# Shaping a minibinder for the YajD nuclease

The binder covers a patch of β-strands and adjoining loops near the N-terminus of YajD, a putative HNH nuclease from Shewanella. This surface mixes nonpolar side chains with threonines and charged residues.

Target sequence: MYVATYRGEGRRTKHYKSEKAALKSIRSWLKKHSQQGYSVGLMGPDISPTEYHEWEVIPFDEPKILSFYNSKKWNDLKAEAFERYGNKCACCGRSPEHNVIMHVDHIKPRSKHPELELDINNLQILCEHCNTGKSDKFETDWRT

Starting binder, 76 residues: NNYARTLMIVGFRKGKNPLNVMVILRNGFYYMFAEKEKPGFETFKFKTKKQVMKKAKSTIKKYLKRGYTITITYEQ

A model of the two together, with the target as the first chain:
């Protein structure tokens, strides 16, 4: 839940279910009123409270991490990775039969290697436990 | 681990001036965000839910004493 306080001629509060919806609305409103010195305060669970004075500083696109993991390109690539590598943890060998959740892991993490985010040769299948242990701190390729 | 959840929102109003308080859980810590009467925010960080809720109750009482009325509450 996100709370925005619009500070124009009058003041009002609006609620949003996502940061994307909030920032889109805030950016549009500030652009419309750009010469009037208005501002919008935004609070949410996963952001620092911020007062926006200028629409230009607000990103127009979706938050990159949520946009990427919800994208058709990523979902299609995940399906291809499971087909190519099998639904079995490359690290420990467990599969869904062992009541573990399987993840598609970026061997070289997206945070450090954004150019490899859609490269199937940079993907491996890990169970939730091995995936958590690797995190973004290791670039170990267990496929071999 | 990027875990974040909104636990409570209390919206206030005094005349045409809204004001909001939010309580969240983020990565094992409890935060309260409080809007100031002038543009800006106060942030408080606590280790326990009991601590943040005590601060929230104190903050709510403060705004009620200043003549604000509650317009909305959200709790999870």
């Amino acid at each position: 839940m996100y709370v925005a306080t619009y500070r124009g001629e009058g003041r009002r509060t609006k609620h949003y279910k996502s940061e994307k919806a909030a920032l889109k609305s805030i950016r549009s409103w500030l652009k419309k009123h750009s010469q009037q010195g208005y501002s919008v305060g935004l609070m949410g669970p996963d952001i620092s409270p911020t007062e926006y004075h200028e629409w230009e500083v607000i990103p127009f696109d979706e938050p990159k991490i949520l946009s990427f993991y919800n994208s058709k390109k990523w979902n299609d690539l995940k399906a291809e990775a499971f087909e190519r590598y099998g639904n079995k943890c490359a690290c420990c060998g467990r599969s869904p039969e062992h009541n573990v959740i399987m993840h598609v892991d970026h061997i070289k993490p997206r945070s450090k290697h954004p150019e490899l985010e859609l490269d199937i040769n940079n993907l491996q299948i890990l169970c939730e436990h091995c995936n958590t242990g690797k995190s973004d701190k290791f670039e170990t390729d267990w496929r071999t | 681990n990027n875990y974040a959840r909104t636990l409570m929102i209390v919206g206030f109003r005094k005349g045409k001036n809204p004001l909001n308080v939010m309580v969240i859980l983020r990565n094992g810590f409890y935060y309260m965000f409080a809007e100031k009467e002038k543009p800006g925010f106060e942030t408080f960080k606590f280790k326990t839910k009991k601590q943040v809720m005590k601060k929230a109750k104190s903050t709510i009482k403060k705004y009620l004493k200043r003549g604000y009325t509650i317009t909305i509450t959200y709790e999870q």

Every structure and binding outcome described here is computed rather than measured. Mutations are always in the binder, and each mutant is built from and compared with the working design, the best one so far.

## Strand 2 and the loop at position 39

Problem: Is it correct to say that R26→L outperforms the starting design in predicted binding?

Solution: No, it underperforms. Binder R26, on strand 2, hydrogen-bonds to the backbone of target I47. A leucine side chain cannot make that bond, which may be why the mutant has no reliable placement on the target.

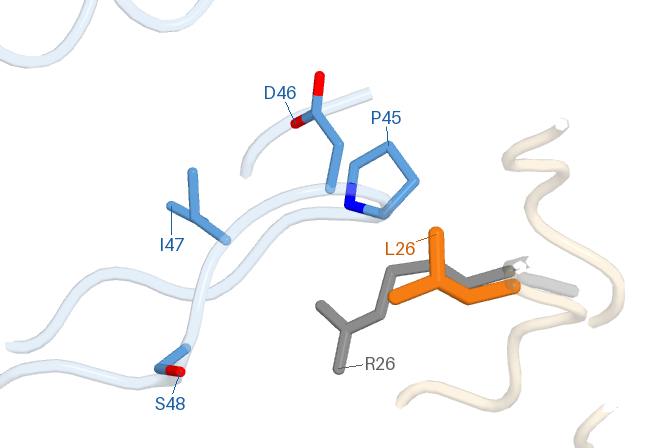
R26→L beside target P45, D46, I47 and S48, with the old side chain gray, the new one orange and target residues blue. Each close-up shows one of several predicted models, with close polar atoms joined by dashes; the discussion ignores those that don't recur across predictions.

Problem: Assume P39→D is introduced. Is binding predicted to drop?

Solution: Yes, it is. The binder's loop proline rests against target R7 and E51, whereas the mutant cannot be positioned with confidence. Aspartate may loosen the loop or repel the target's glutamate.

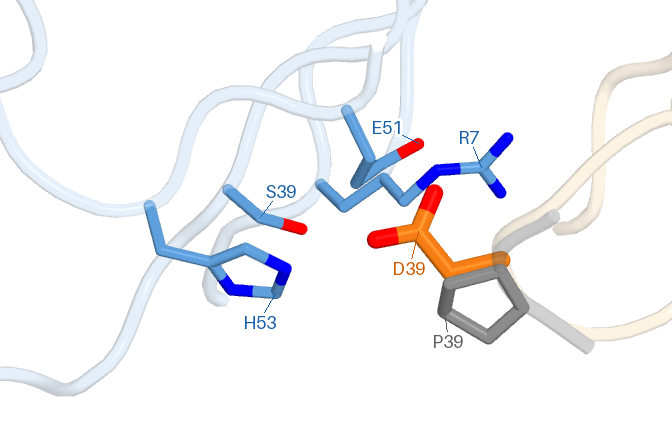
P39→D, overlaid on the earlier pose, near target R7, S39, E51 and H53.

## The outer strands and their neighbours

Problem: If I72→F is the only difference from the working design, does predicted binding remain the same?

Solution: No, it increases. On binder strand 5, both side chains lie against target H15, but a flat aromatic ring plausibly suits the histidine ring better. The working design takes on F72.

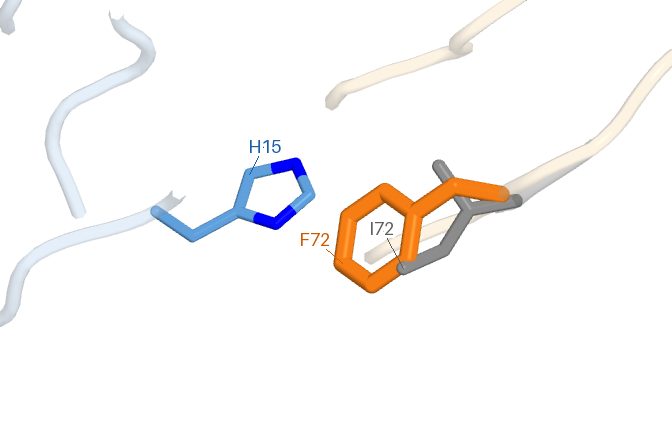
I72→F beside target H15.

Problem: Is F33→I + P39→D expected to outperform the working design?

Solution: No, it falls far behind, with no dependable model of the complex. Beforehand, binder F33 on strand 3 touches target P49, and binder P39 meets target R7 and E51. The aspartate is already unfavorable alone, but the isoleucine's share cannot be separated out.

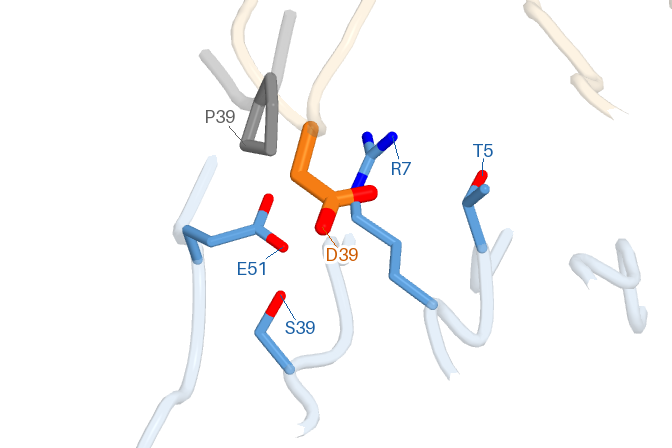
The P39→D part of this mutant, overlaid on the earlier pose, near target T5, R7, S39 and E51.

Problem: Suppose T6→F is made. Is binding predicted to fall?

Solution: Yes, it falls. Binder T6, on strand 1, touches target M1 and hydrogen-bonds to its backbone. Phenylalanine keeps only the packing. Binder F72 and Y74 gain contacts with target T13 and H15 respectively, while binder M22 loses target V3 and binder F41 loses target E51. The gains apparently do not repay the losses.

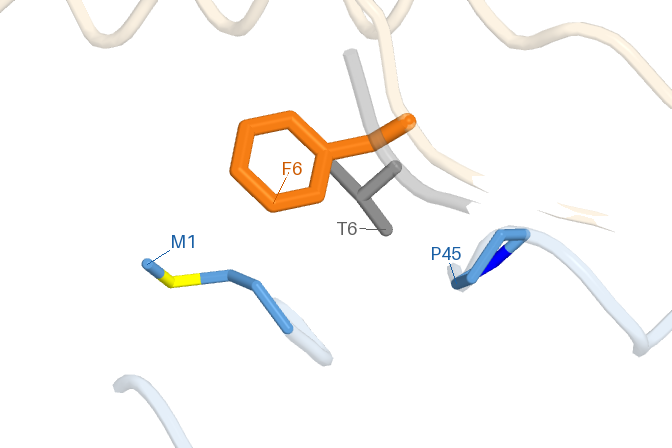
T6→F beside target M1 and P45.

Problem: With F41→M as the only change, does modelled binding stay the same?

Solution: No, it decreases. Binder F41, on strand 4, spreads over target G41, M43, P49, T50 and E51. Methionine misses the glycine and glutamate, and binder P39 loses its contacts too, although binder F33 gains target M43. A slim, flexible chain seems to cover this patch less well than a ring.

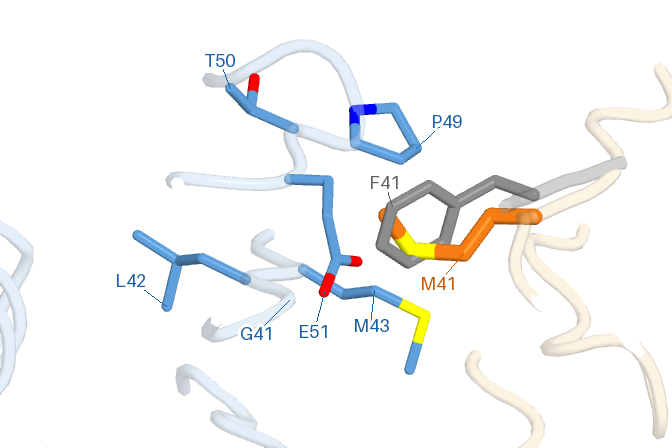
F41→M among target G41, L42, M43, P49, T50 and E51.

Problem: Is it correct that F41→Q beats the working design in predicted binding?

Solution: No, it does far worse, and no convincing bound arrangement emerges. Glutamine resembles methionine in size but has a polar tip, probably a poor replacement for the ring lying on nonpolar target M43 and P49.

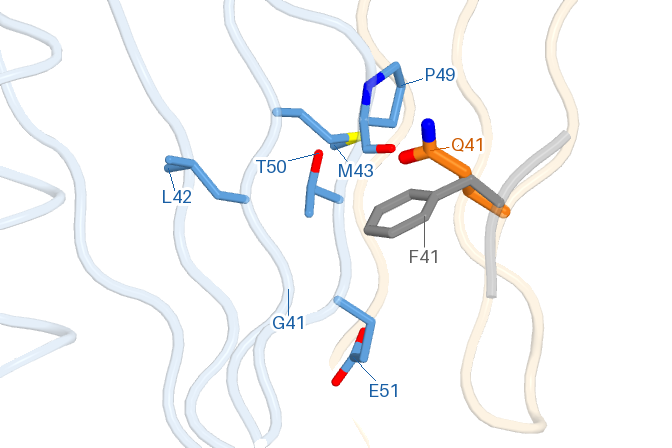
F41→Q, overlaid on the earlier pose, near target G41, M43, P49 and T50.

Problem: Assume T6→W + M22→S is introduced. Is binding expected to drop?

Solution: Yes, steeply, and the binder's position becomes uncertain. Tryptophan removes the hydroxyl suited to bonding with the backbone of target M1. Serine is probably too short and polar to replace binder M22, on strand 2, against target V3, M43 and G44. Either mutation or both could be responsible.

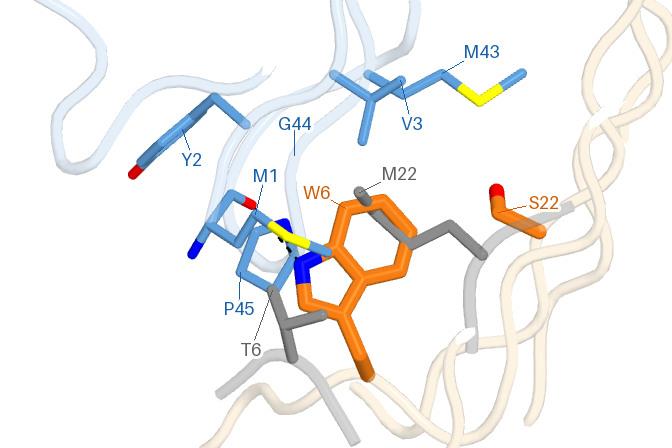
T6→W + M22→S near target M1, V3, M43, G44 and P45.

Problem: If F41→W is the sole difference, does predicted binding remain the same?

Solution: Yes, roughly. Tryptophan covers the same target residues as phenylalanine, although binder E35 loses its contact with target M43. This supports the idea that the patch suits a broad aromatic face. With no clear gain, binder F41 stays.

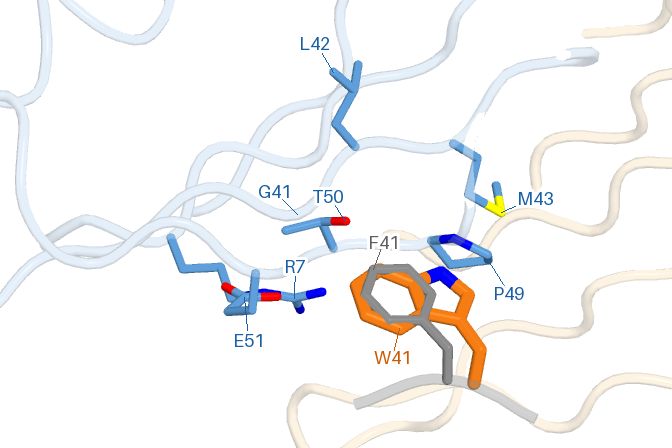
F41→W among target R7, G41, M43, P49, T50 and E51.

## Around the target's R11 and across the sheet

Problem: Is P18→A predicted to outperform the working design?

Solution: Yes, it is. Binder P18, on strand 2, leans on target R11 and R12. Alanine gives up the latter contact but adds a backbone hydrogen bond to target R11. The backbone of that arginine also gains bonds with binder R13 and the backbone of binder K16. Further off, binder E35 settles against target T5 and binder P39 loses target E51.

Proline restricts the backbone and lacks an amide hydrogen, so replacing it plausibly lets this network form. A18 is carried forward.

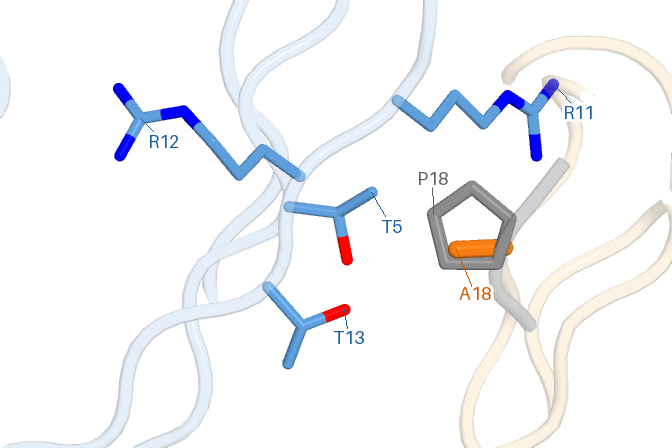
P18→A beside target T5, R11, R12 and T13.

Problem: Suppose F33→V is introduced. Is binding predicted to weaken?

Solution: No, it stays about level. Valine keeps the contact with target P49 and adds target M43, while binder R26 loses its bond to target I47. These changes may offset each other, and a ring seems optional here. The working design retains F33.

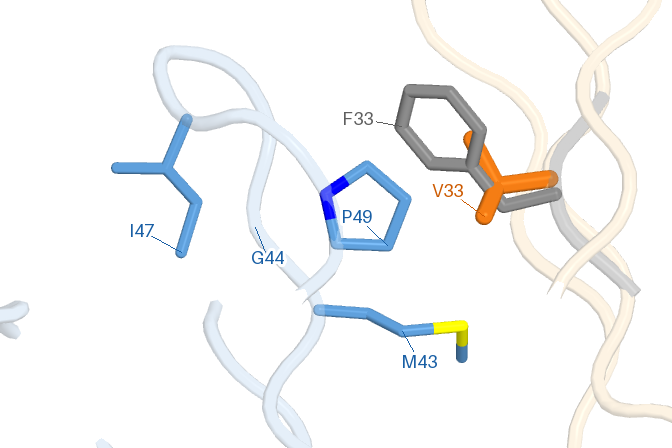
F33→V near target M43, G44, I47 and P49.

Problem: If T6→Y + F41→A are the only changes, does computed binding hold steady?

Solution: No, it decreases greatly, leaving no trustworthy model of the complex. Tyrosine is unlikely to reproduce threonine's bond to target M1, and alanine is too small to span target G41, M43, P49 and T50. Both positions are sensitive in single mutants, so both may contribute.

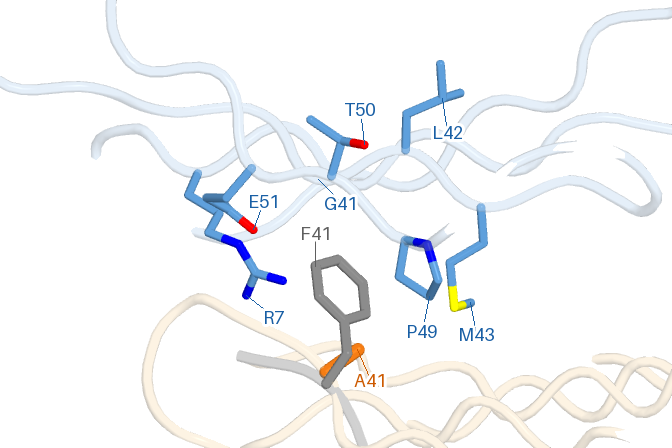
The F41→A part of this mutant near target G41, M43, P49 and T50.

Problem: Is it correct to say that I9→V + N17→M outperforms the working design in predicted binding?

Solution: Yes, it does. On binder strand 1, the smaller valine keeps isoleucine's contacts with target M1 and V3. On strand 2, methionine lies against target R11, which asparagine only grazes, perhaps because it suits the hydrocarbon stem of arginine. Binder P39 regains target E51, and binder F72 reaches target M1. Neither mutation is tested alone, so the credit belongs to the pair, and both are kept.

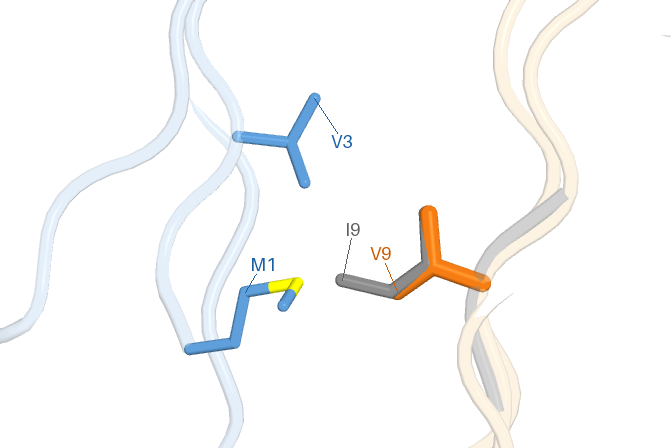
The I9→V part of this mutant beside target M1 and V3.

## The face of binder strands 1 and 2

Problem: Assume R26→M is made. Is binding predicted to drop?

Solution: Yes, sharply. The bond to the backbone of target I47 disappears, and methionine merely brushes target P45 and D46. Binder P39 also loses target E51. Together with the leucine result, this suggests that the target loop favors a hydrogen-bond donor over a nonpolar chain.

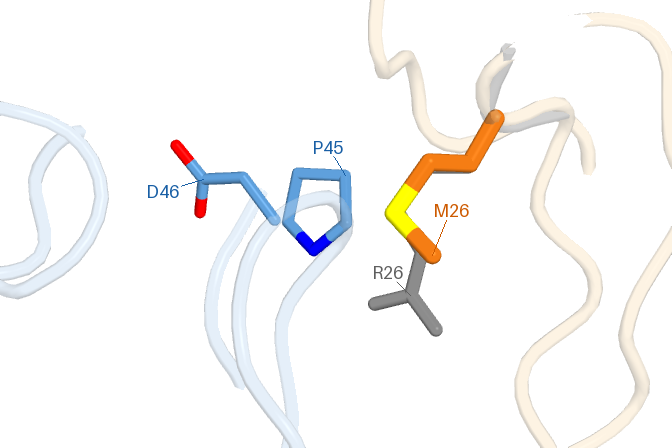
R26→M near target P45 and D46, with the old binder overlaid on the new pose.

Problem: With N20→H as the only difference, is binding expected to remain the same?

Solution: No, it decreases. Binder N20 touches target V3 and hydrogen-bonds to target T5 and T13. Histidine contacts target V3, T13 and M43 but makes neither bond, and binder A18 loses its packing against target R11. The compact amide appears to fit the threonines better.

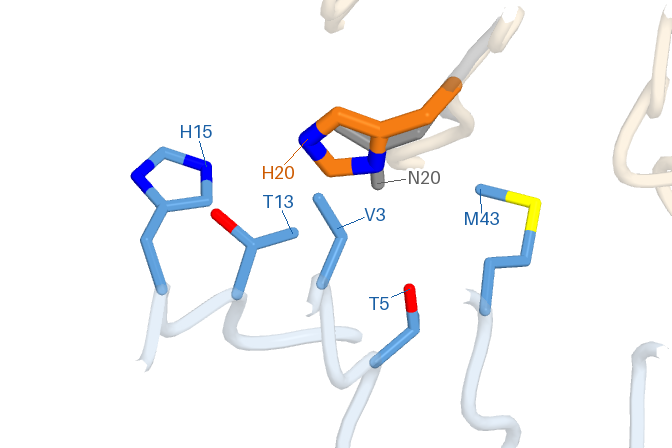
N20→H among target V3, T5, T13, H15 and M43.

Problem: Does V9→W surpass the working design in modelled binding?

Solution: No, it falls far short, and its placement is unresolved. Valine and isoleucine both fit against target M1 and V3, so the much larger tryptophan probably overcrowds the space.

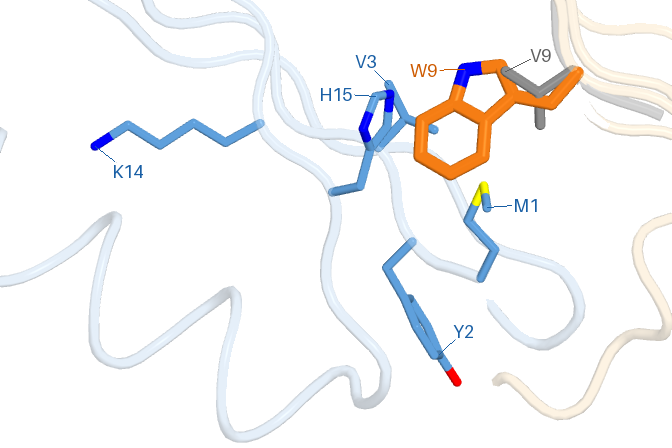
V9→W, overlaid on the earlier pose, near target M1, Y2, V3, K14 and H15.

Problem: Suppose M22→Q + R26→Y is introduced. Is binding predicted to fall?

Solution: Yes, by a wide margin. Glutamine keeps target M43 and G44 but trades packing against target V3 for a bond to the backbone of target M1. Tyrosine loses the bond to target I47 and only skims target P45 and D46. Losing the arginine could explain much of the drop, though glutamine's own effect is unknown.

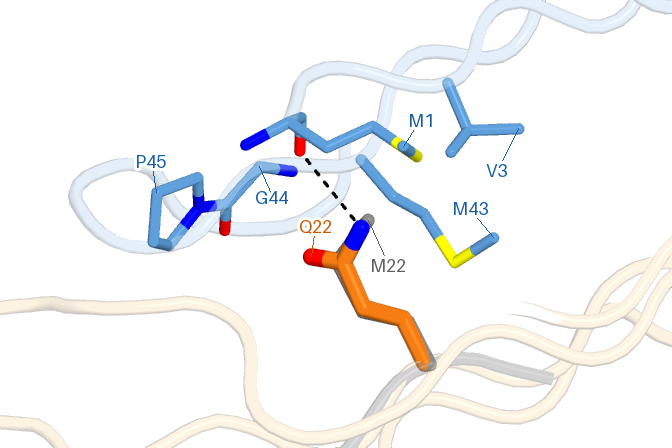
The M22→Q part of this mutant near target M1, V3, M43, G44 and P45.

## The target loops at the rim

Problem: If K16→Q is the only change, does predicted binding remain the same?

Solution: Yes, approximately. This binder loop residue bonds to target R11 backbone to backbone, which probably explains why the swap matters little. Glutamine keeps that bond and also touches target G10, without clear benefit. Binder K16 stays.

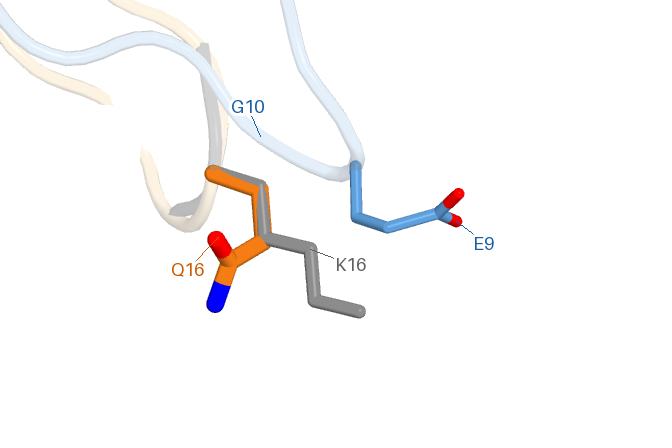
K16→Q beside target E9 and G10.

Problem: Is it correct that A4→S is predicted to outperform the working design?

Solution: No, the two are on par. On binder strand 1, both small side chains sit against target P45 and D46. Serine's hydroxyl adds no bond to the target, and binder P39 loses target E51. The mutation is not kept.

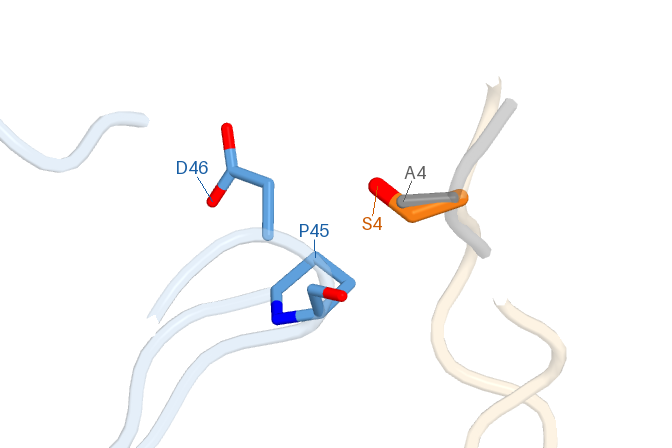
A4→S beside target P45 and D46.

## The whole interface

The best design carries I9→V + N17→M + P18→A + I72→F. It has a confidently modelled interface and is predicted to bind far better than the start.

Final sequence: NNYARTLMVVGFRKGKMALNVMVILRNGFYYMFAEKEKPGFETFKFKTKKQVMKKAKSTIKKYLKRGYTITFTYEQ

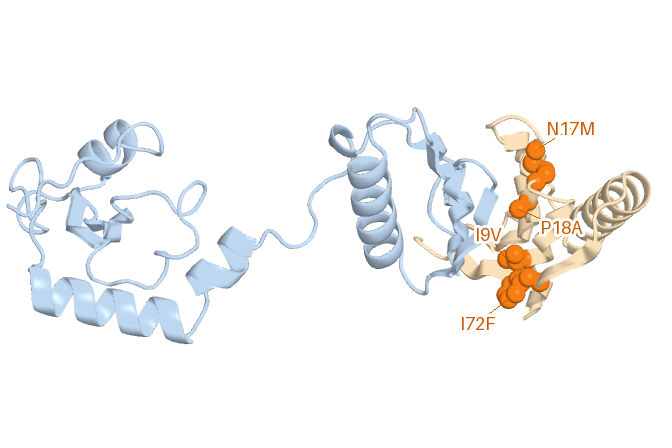
The final complex, with the target pale blue, the binder pale orange and side chains that differ from the start as orange spheres.

For packing, the predictions favor an aromatic ring at binder position 41, over target M43 and P49, and phenylalanine at binder position 72, against target H15. Binder V9 and M17 are favored as a pair. Binder M22 spans target V3, M43 and G44, though its importance is never isolated.

For hydrogen bonding, they favor binder T6 at the backbone of target M1, binder N20 at target T5 and T13, and binder R26 at the backbone of target I47. Alanine at binder position 18 appears to permit the network around target R11. Binder E35 forms a salt bridge with target R7 but is untested. Binder positions 4, 16 and 33 tolerate serine, glutamine and valine respectively.

On the binder, the predictions argue against bulky rings at positions 6 and 9, proline at 18, histidine at 20, nonpolar replacements at 26, aspartate in place of proline at 39, and loss of the aromatic ring at 41.